Biochemist: The target is the hydrogenase maturation protease (hydrogenase 3 maturation protease) of Rhodoblastus acidophilus.

Target sequence: MIRRRILCFGNPLHGDDGVGAAVFAALSARKPPEGLEVIEAGTPGPAALALFEDCDEAIVVDALAPAGSPGRIAQLAPEGIDAETTPAPHGMGLGYILRALNALPGPRPEIRIIGIEAASHRPFQPGLSPAVAAAAGEVARLLGPCFEDGHG

Starting minibinder: MSSFDKIWKLLEAAKEFAAENGDPPLDSLKTETDKDGNPILLVRKKYRVEIDSKGNIKRTKLQ

Backbone model:
Amino acid sequence: MIRRRILCFGNPLHGDDGVGAAVFAALSARKPPEGLEVIEAGTPGPAALALFEDCDEAIVVDALAPAGSPGRIAQLAPEGIDAETTPAPHGMGLGYILRALNALPGPRPEIRIIGIEAASHRPFQPGLSPAVAAAAGEVARLLGPCFEDGHG
Amino acid sequence: MSSFDKIWKLLEAAKEFAAENGDPPLDSLKTETDKDGNPILLVRKKYRVEIDSKGNIKRTKLQ
């Protein structure tokens, strides 16, 4: 059985950085089939390396830095994520985690990244801007077919 | 084809379709599901992209 994870990064306390948590919340209304896990991954850090173990495929959902198109949905290669995200205060952002994975021996999943562009930086201000909230809904709907793979 | 592969292929097709016409990719994205459970993307209300169970892409430019 192919083991699949949807990893929703972000901190819901910091405005649009909570978009991954919003996608997680939307997907959590449904019970995942055997072989699929949906994980609220939080803010990237060294512990996030473990989230990429014991799975064959991973979709990462994360916020992108504001760049004038709030709610833009982007496909990113792991190598390109630093250019699209806000630098982490401690240098331990998702890009660092993905590079560490690539440098370590052992199994790792095929990693696919969906980014959602934030409208603005608003630390300690919970809640999504309207465009970002709409995009979270669209991404959750896009991922809906993952819950039906067991019917084939 | 896994659902992850279908989703990724559909996103790539939608991005390409909009870009071929000089429009920003994946802006104003709407998602729908056909009667068979396959996802459908509508980009900017103009670019409809569908994927069947075998992974074949169908593109339709709307007015």

Structural biologist: All structures and binding effects here are computed predictions, not measurements.

Biochemist: What do S3M and D5M do to the binder?

Structural biologist: Predicted binding is weaker, so the starting design remains the template. In the binder's first helix, S3 hydrogen-bonds to target R4 and D149, and D5 forms a salt bridge with target R112. Methionine is poorly suited to either role, and the variant cannot be placed reliably.

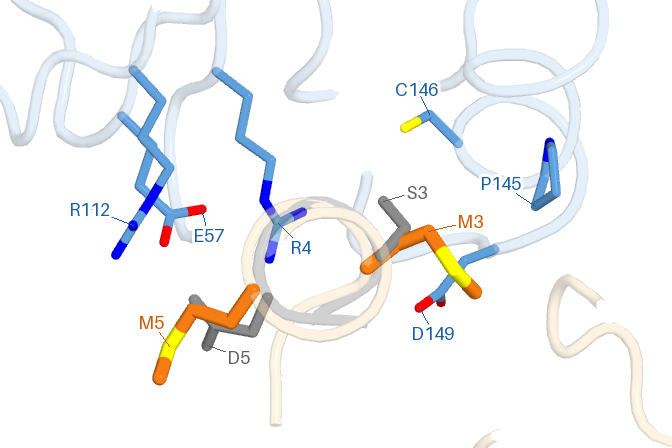
S3M and D5M near target R4, R112 and D149, with old side chains gray, new ones orange and target residues blue. Here and below, any dashes link polar atoms that lie close in one sampled model; some don't hold up in repeat predictions, and the text doesn't count them.

Biochemist: How about T31F with G37Y?

Structural biologist: The pair is predicted to be deleterious. On the binder's first strand, F31 gives up threonine's side-chain hydrogen bond to target E138 but lies against target E138, R141 and L142. On the second strand, Y37 reaches target E148. These added contacts don't explain the decline.

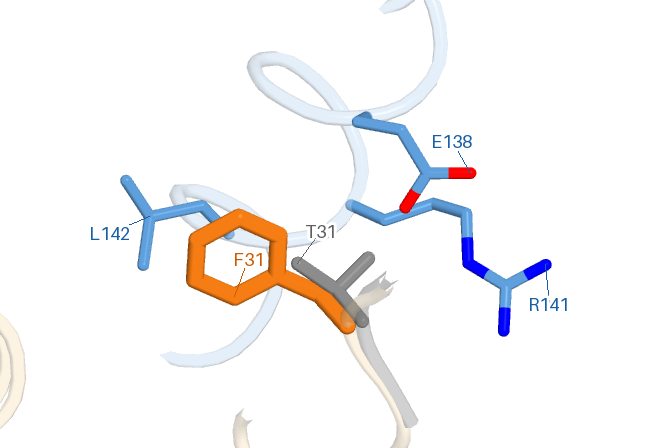
T31F beside target E138, R141 and L142.

Biochemist: And T31V with T33R?

Structural biologist: Predicted binding is improved, and this becomes the template. Binder V31 keeps the backbone hydrogen bond to target E138 and nestles against R141 and L142. Binder R33, replacing a threonine with no lasting contact, rests on target P145 and forms a salt bridge with E148. Together they apparently outweigh the nearby positive charge of target R30 and the lost hydrogen bonds from the binder's T31 and S3 side chains.

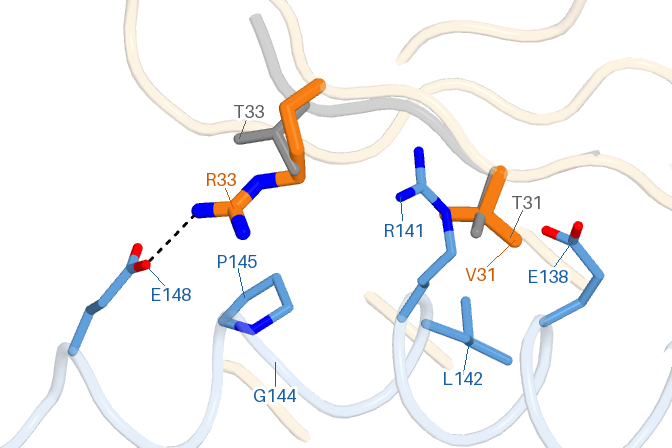
T31V and T33R along target E138, L142, P145 and E148.

Biochemist: What happens with D5L and E12V?

Structural biologist: Predicted binding is much weaker, with no trustworthy binding mode. Binder D5 pairs with target R112, and binder E12 hydrogen-bonds to target Q75. Hydrocarbon side chains can do neither, which may matter more than relieving repulsion between D5 and target E57.

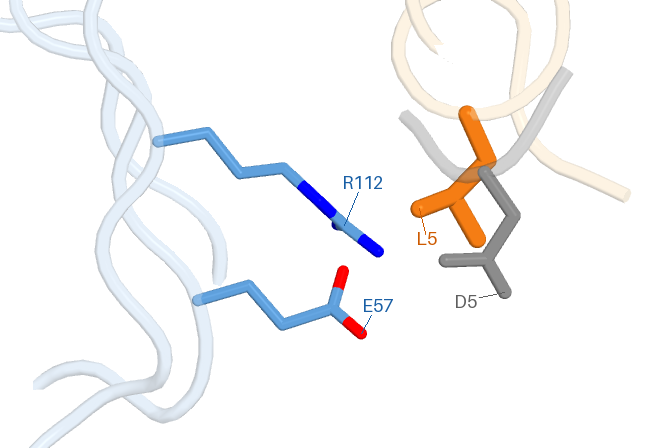
D5L overlaid on the earlier pose, near target E57 and R112.

Biochemist: What about F4H and W8T?

Structural biologist: This is a far poorer predicted binder, and its placement is uncertain. Binder F4 fills a pocket lined by target I6, L36, A58, I59 and C146, while binder W8 covers target Q75, R112, I113 and I114. Smaller, more polar replacements probably sacrifice much of that burial.

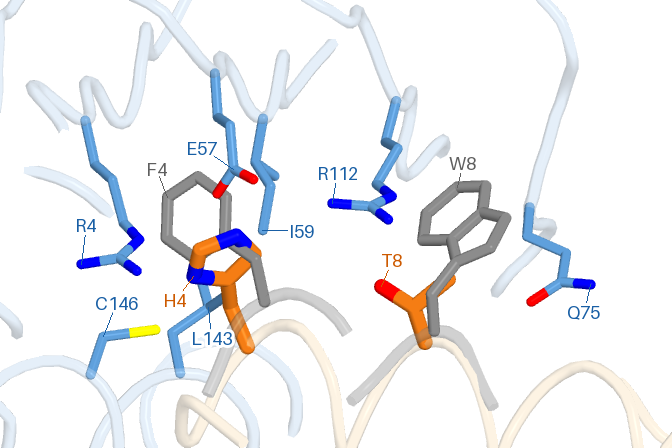
F4H and W8T overlaid on the earlier pose, near target I59, Q75, R112 and C146.

Biochemist: How do F4Y and L11R fare?

Structural biologist: They are predicted to be strongly deleterious, leaving no dependable complex. Tyrosine would bring a hydroxyl into the largely nonpolar pocket around binder F4. Arginine would put a charge where binder L11 meets target Q75 and L142. Either could be costly to bury.

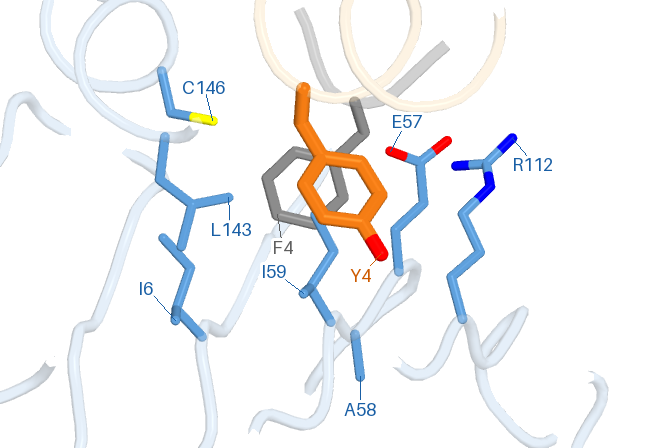
F4Y overlaid on the earlier pose, among target I6, I59 and C146.

Biochemist: And L29K with K30G?

Structural biologist: Predicted binding is sharply reduced, and no convincing arrangement emerges. Binder L29 leans on target I73, and binder K30 forms a salt bridge with target E138. The mutations charge the first position and strip the second of its side chain; glycine may also loosen the strand.

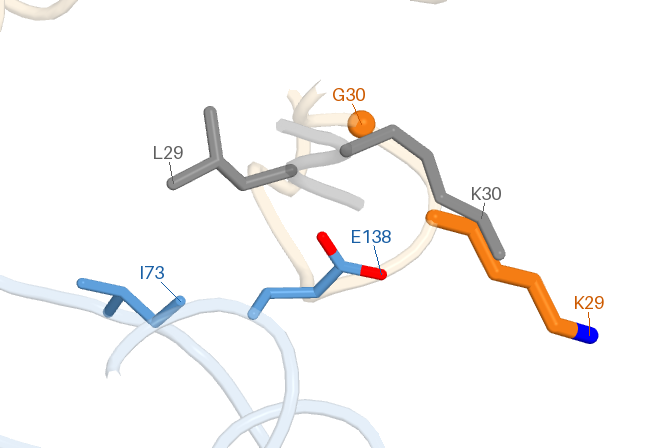
L29K and K30G overlaid on the earlier pose, near target I73 and E138.

Biochemist: What comes of K30E and R33E?

Structural biologist: Predicted binding is weaker. The binder's salt bridges to target E138 and E148 both disappear: E30 only grazes E138, and E33 makes no lasting contact. This acidic stretch of the target seems to prefer positive partners.

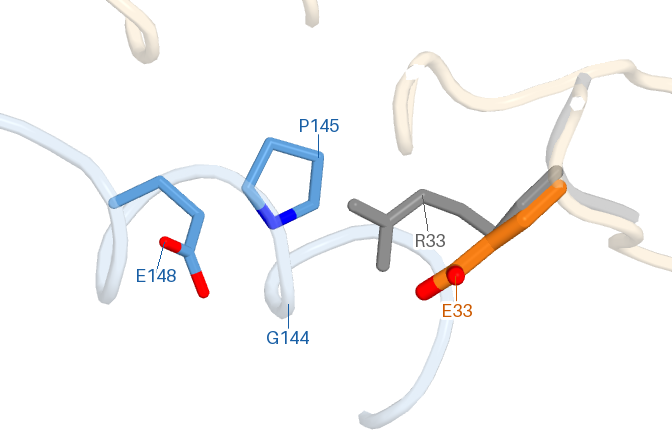
R33E near target P145 and E148.

Biochemist: What does the trial of E12Y and K15F show?

Structural biologist: It gives a poorer predicted binder. Binder Y12 loses glutamate's hydrogen bond to target Q75, and F15 loses lysine's faint contact there. A new backbone hydrogen bond between binder W8 and Q75 apparently doesn't compensate, and neither ring finds a surface to cover.

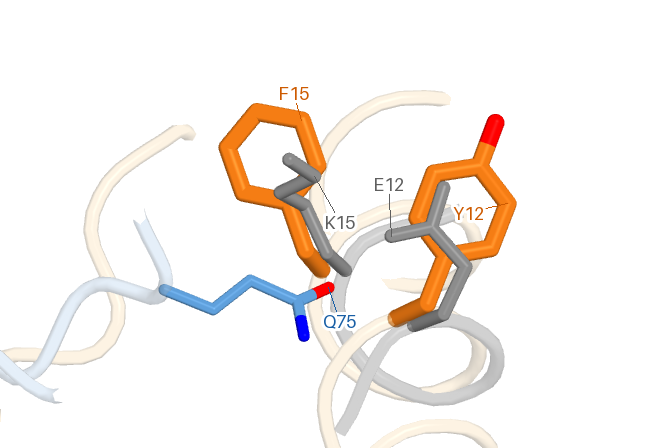
E12Y and K15F near target Q75.

Biochemist: How about V31F with R33E?

Structural biologist: Predicted binding is greatly reduced, with no reliable docking. Binder V31 fits against target E138, R141 and L142, where phenylalanine may be too bulky, and E33 would face target E148 with a like charge. Each mutation also appears in an earlier losing pair, but neither is isolated.

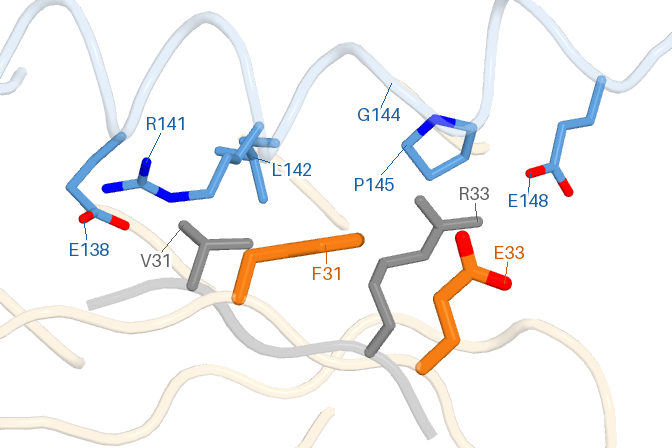
V31F and R33E near target E138, L142 and E148.

Biochemist: And I7Y with L26Q?

Structural biologist: The combination is predicted to be highly deleterious, and the binder's position becomes unclear. Binder I7 sits against target L142 and L143, where tyrosine might not fit. Binder L26, in a loop, makes a backbone-to-backbone hydrogen bond with target I73. Glutamine could keep that bond, so any harm there may be indirect.

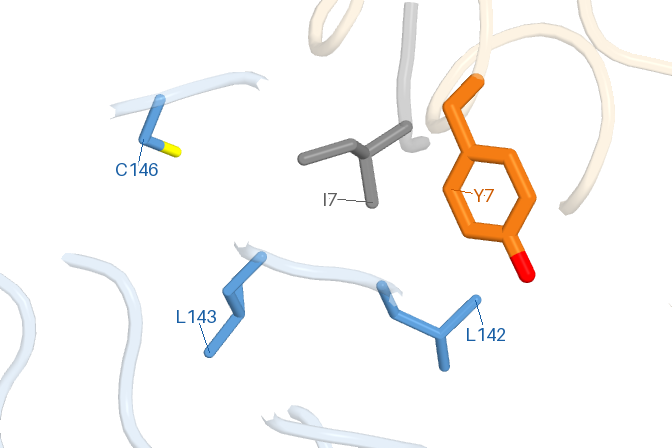
I7Y beside target L142, L143 and C146.

Biochemist: What about E12Y with R33Q?

Structural biologist: Predicted binding is reduced. Binder Y12 again only brushes target Q75, while W8 gains its backbone hydrogen bond there. Binder Q33 loses arginine's contacts with target P145 and E148. That fits a preference for a positive charge, though E12Y could account for the decline.

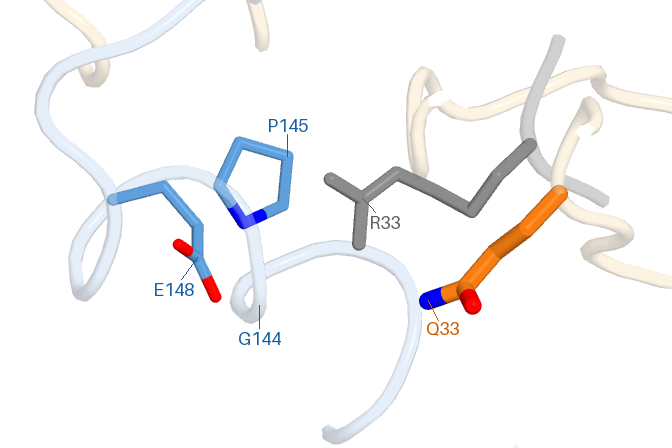
R33Q near target P145 and E148.

Biochemist: What do A18L and P25V do?

Structural biologist: Predicted binding is stronger, and both join the template. In the binder's loop, V25 reaches target R72, which proline does not. Binder position 18 stays clear of the target, so any contribution is probably indirect. Elsewhere, binder S3 gains a hydrogen bond to the backbone of target P145, and binder L29 meets target E138, suggesting a small reseating.

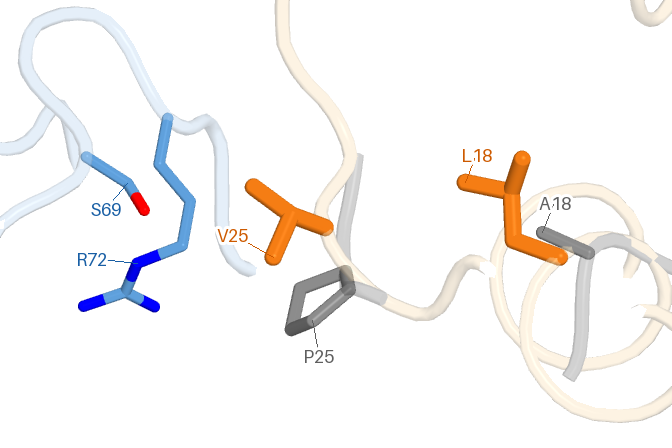
P25V and A18L, with target S69 and R72.

Biochemist: And D5G with E12D?

Structural biologist: This is a poorer predicted binder. Binder G5 loses the salt bridge to target R112, and glycine may weaken the helix. The shorter binder D12 still hydrogen-bonds to target Q75 but no longer rests against it, and binder L29 loses touch with target E138.

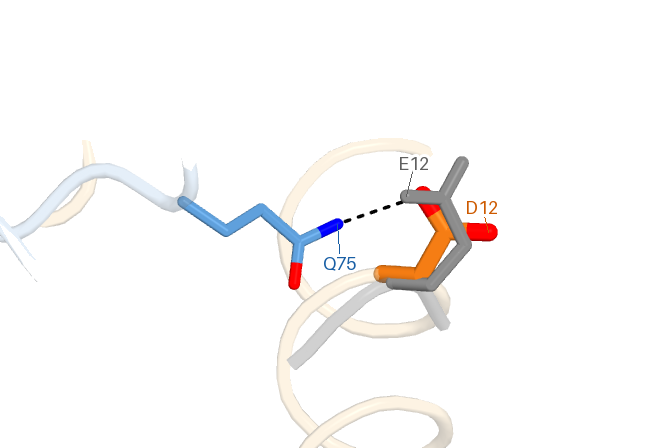
E12D beside target Q75.

Biochemist: How do S3T and I7L fare?

Structural biologist: Predicted binding is far weaker. Binder T3 touches target P145 but loses serine's hydrogen bonds to P145 and D149. Binder L7 meets P145 instead of target L142 and L143, and binder F4 loses contact with target I6, L36 and A58. Even these conservative changes seem to unseat the helix.

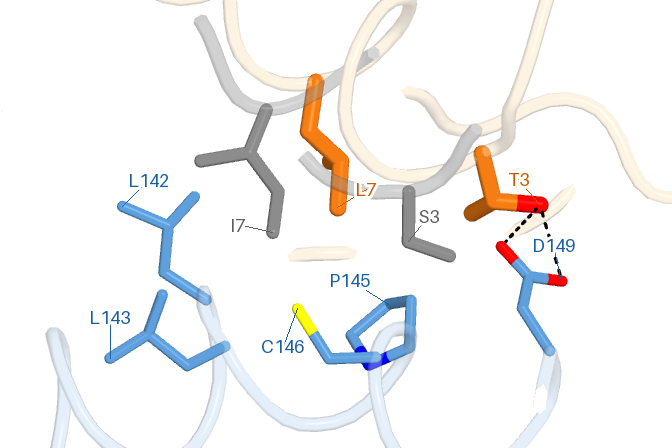
S3T and I7L near target L142, L143, P145 and D149.

Biochemist: What happens with S3F and W8S?

Structural biologist: They are predicted to be severely deleterious. The binder adopts a different pose, with F3 against target P12 and S8 skimming target P126. Losing both serine's hydrogen bonds and tryptophan's broad contact with target Q75 and R112 plausibly undermines the original fit.

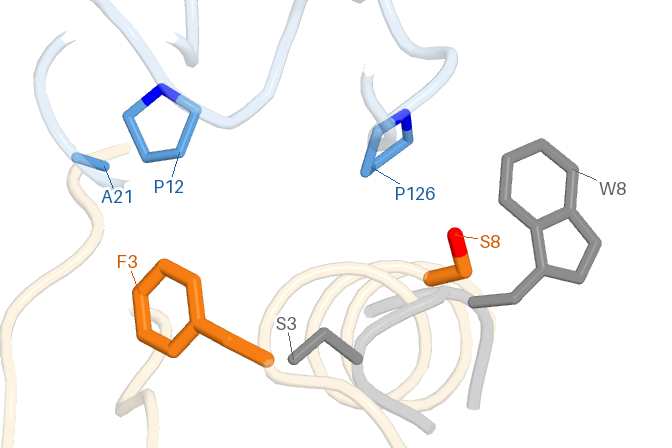
S3F and W8S with the old binder overlaid on the new pose, near target P12, A21 and P126.

Biochemist: And R44K with K45G?

Structural biologist: The pair is predicted to be beneficial and is carried forward. Both positions lie in a binder loop with no persistent target contact before or after, so the contacts don't explain the gain.

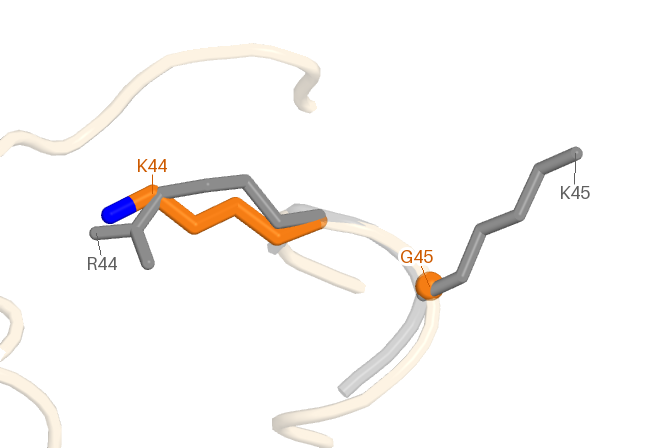
R44K and K45G, with no target residue close enough to draw.

Biochemist: Which design is best overall?

Structural biologist: The one combining A18L, P25V, T31V, T33R, R44K and K45G. It is a far better predicted binder than the start, with a confidently modelled interface.

Final sequence: MSSFDKIWKLLEAAKEFLAENGDPVLDSLKVERDKDGNPILLVKGKYRVEIDSKGNIKRTKLQ

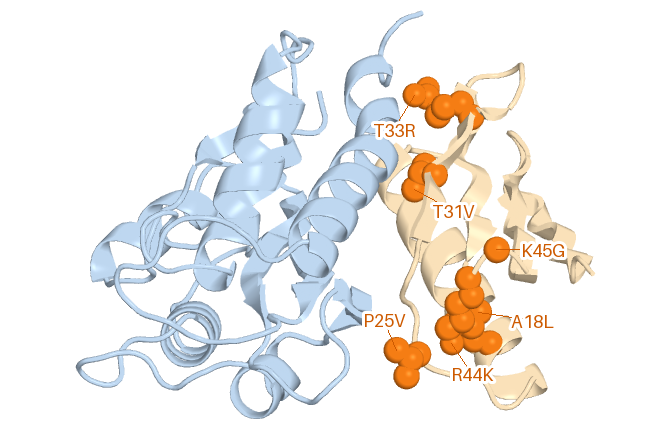
The final complex, with the target pale blue, the binder pale orange and side chains that differ from the start as orange spheres.

Biochemist: So what does this target want from a binder?

Structural biologist: Mutations come in pairs, so individual preferences are inferences. The predictions favor a helix with closely fitting hydrophobic side chains: F4 in the pocket around target I6 and I59, I7 and L11 against target L142, and W8 over target R112. Polar binder residues border these, with a small S3 bonding to target P145 and D149, an acidic D5 pairing with target R112, and E12 beside target Q75.

In the binder's loop and strand, they favor aliphatic V25, L26, L29 and V31 against target R72, I73 and L142, with positive K30 and R33 facing target E138 and E148. They argue against shrinking or adding polarity to the hydrophobic anchors, putting bulky rings at binder positions 3, 7, 12 or 31, and removing or reversing the charges that form salt bridges.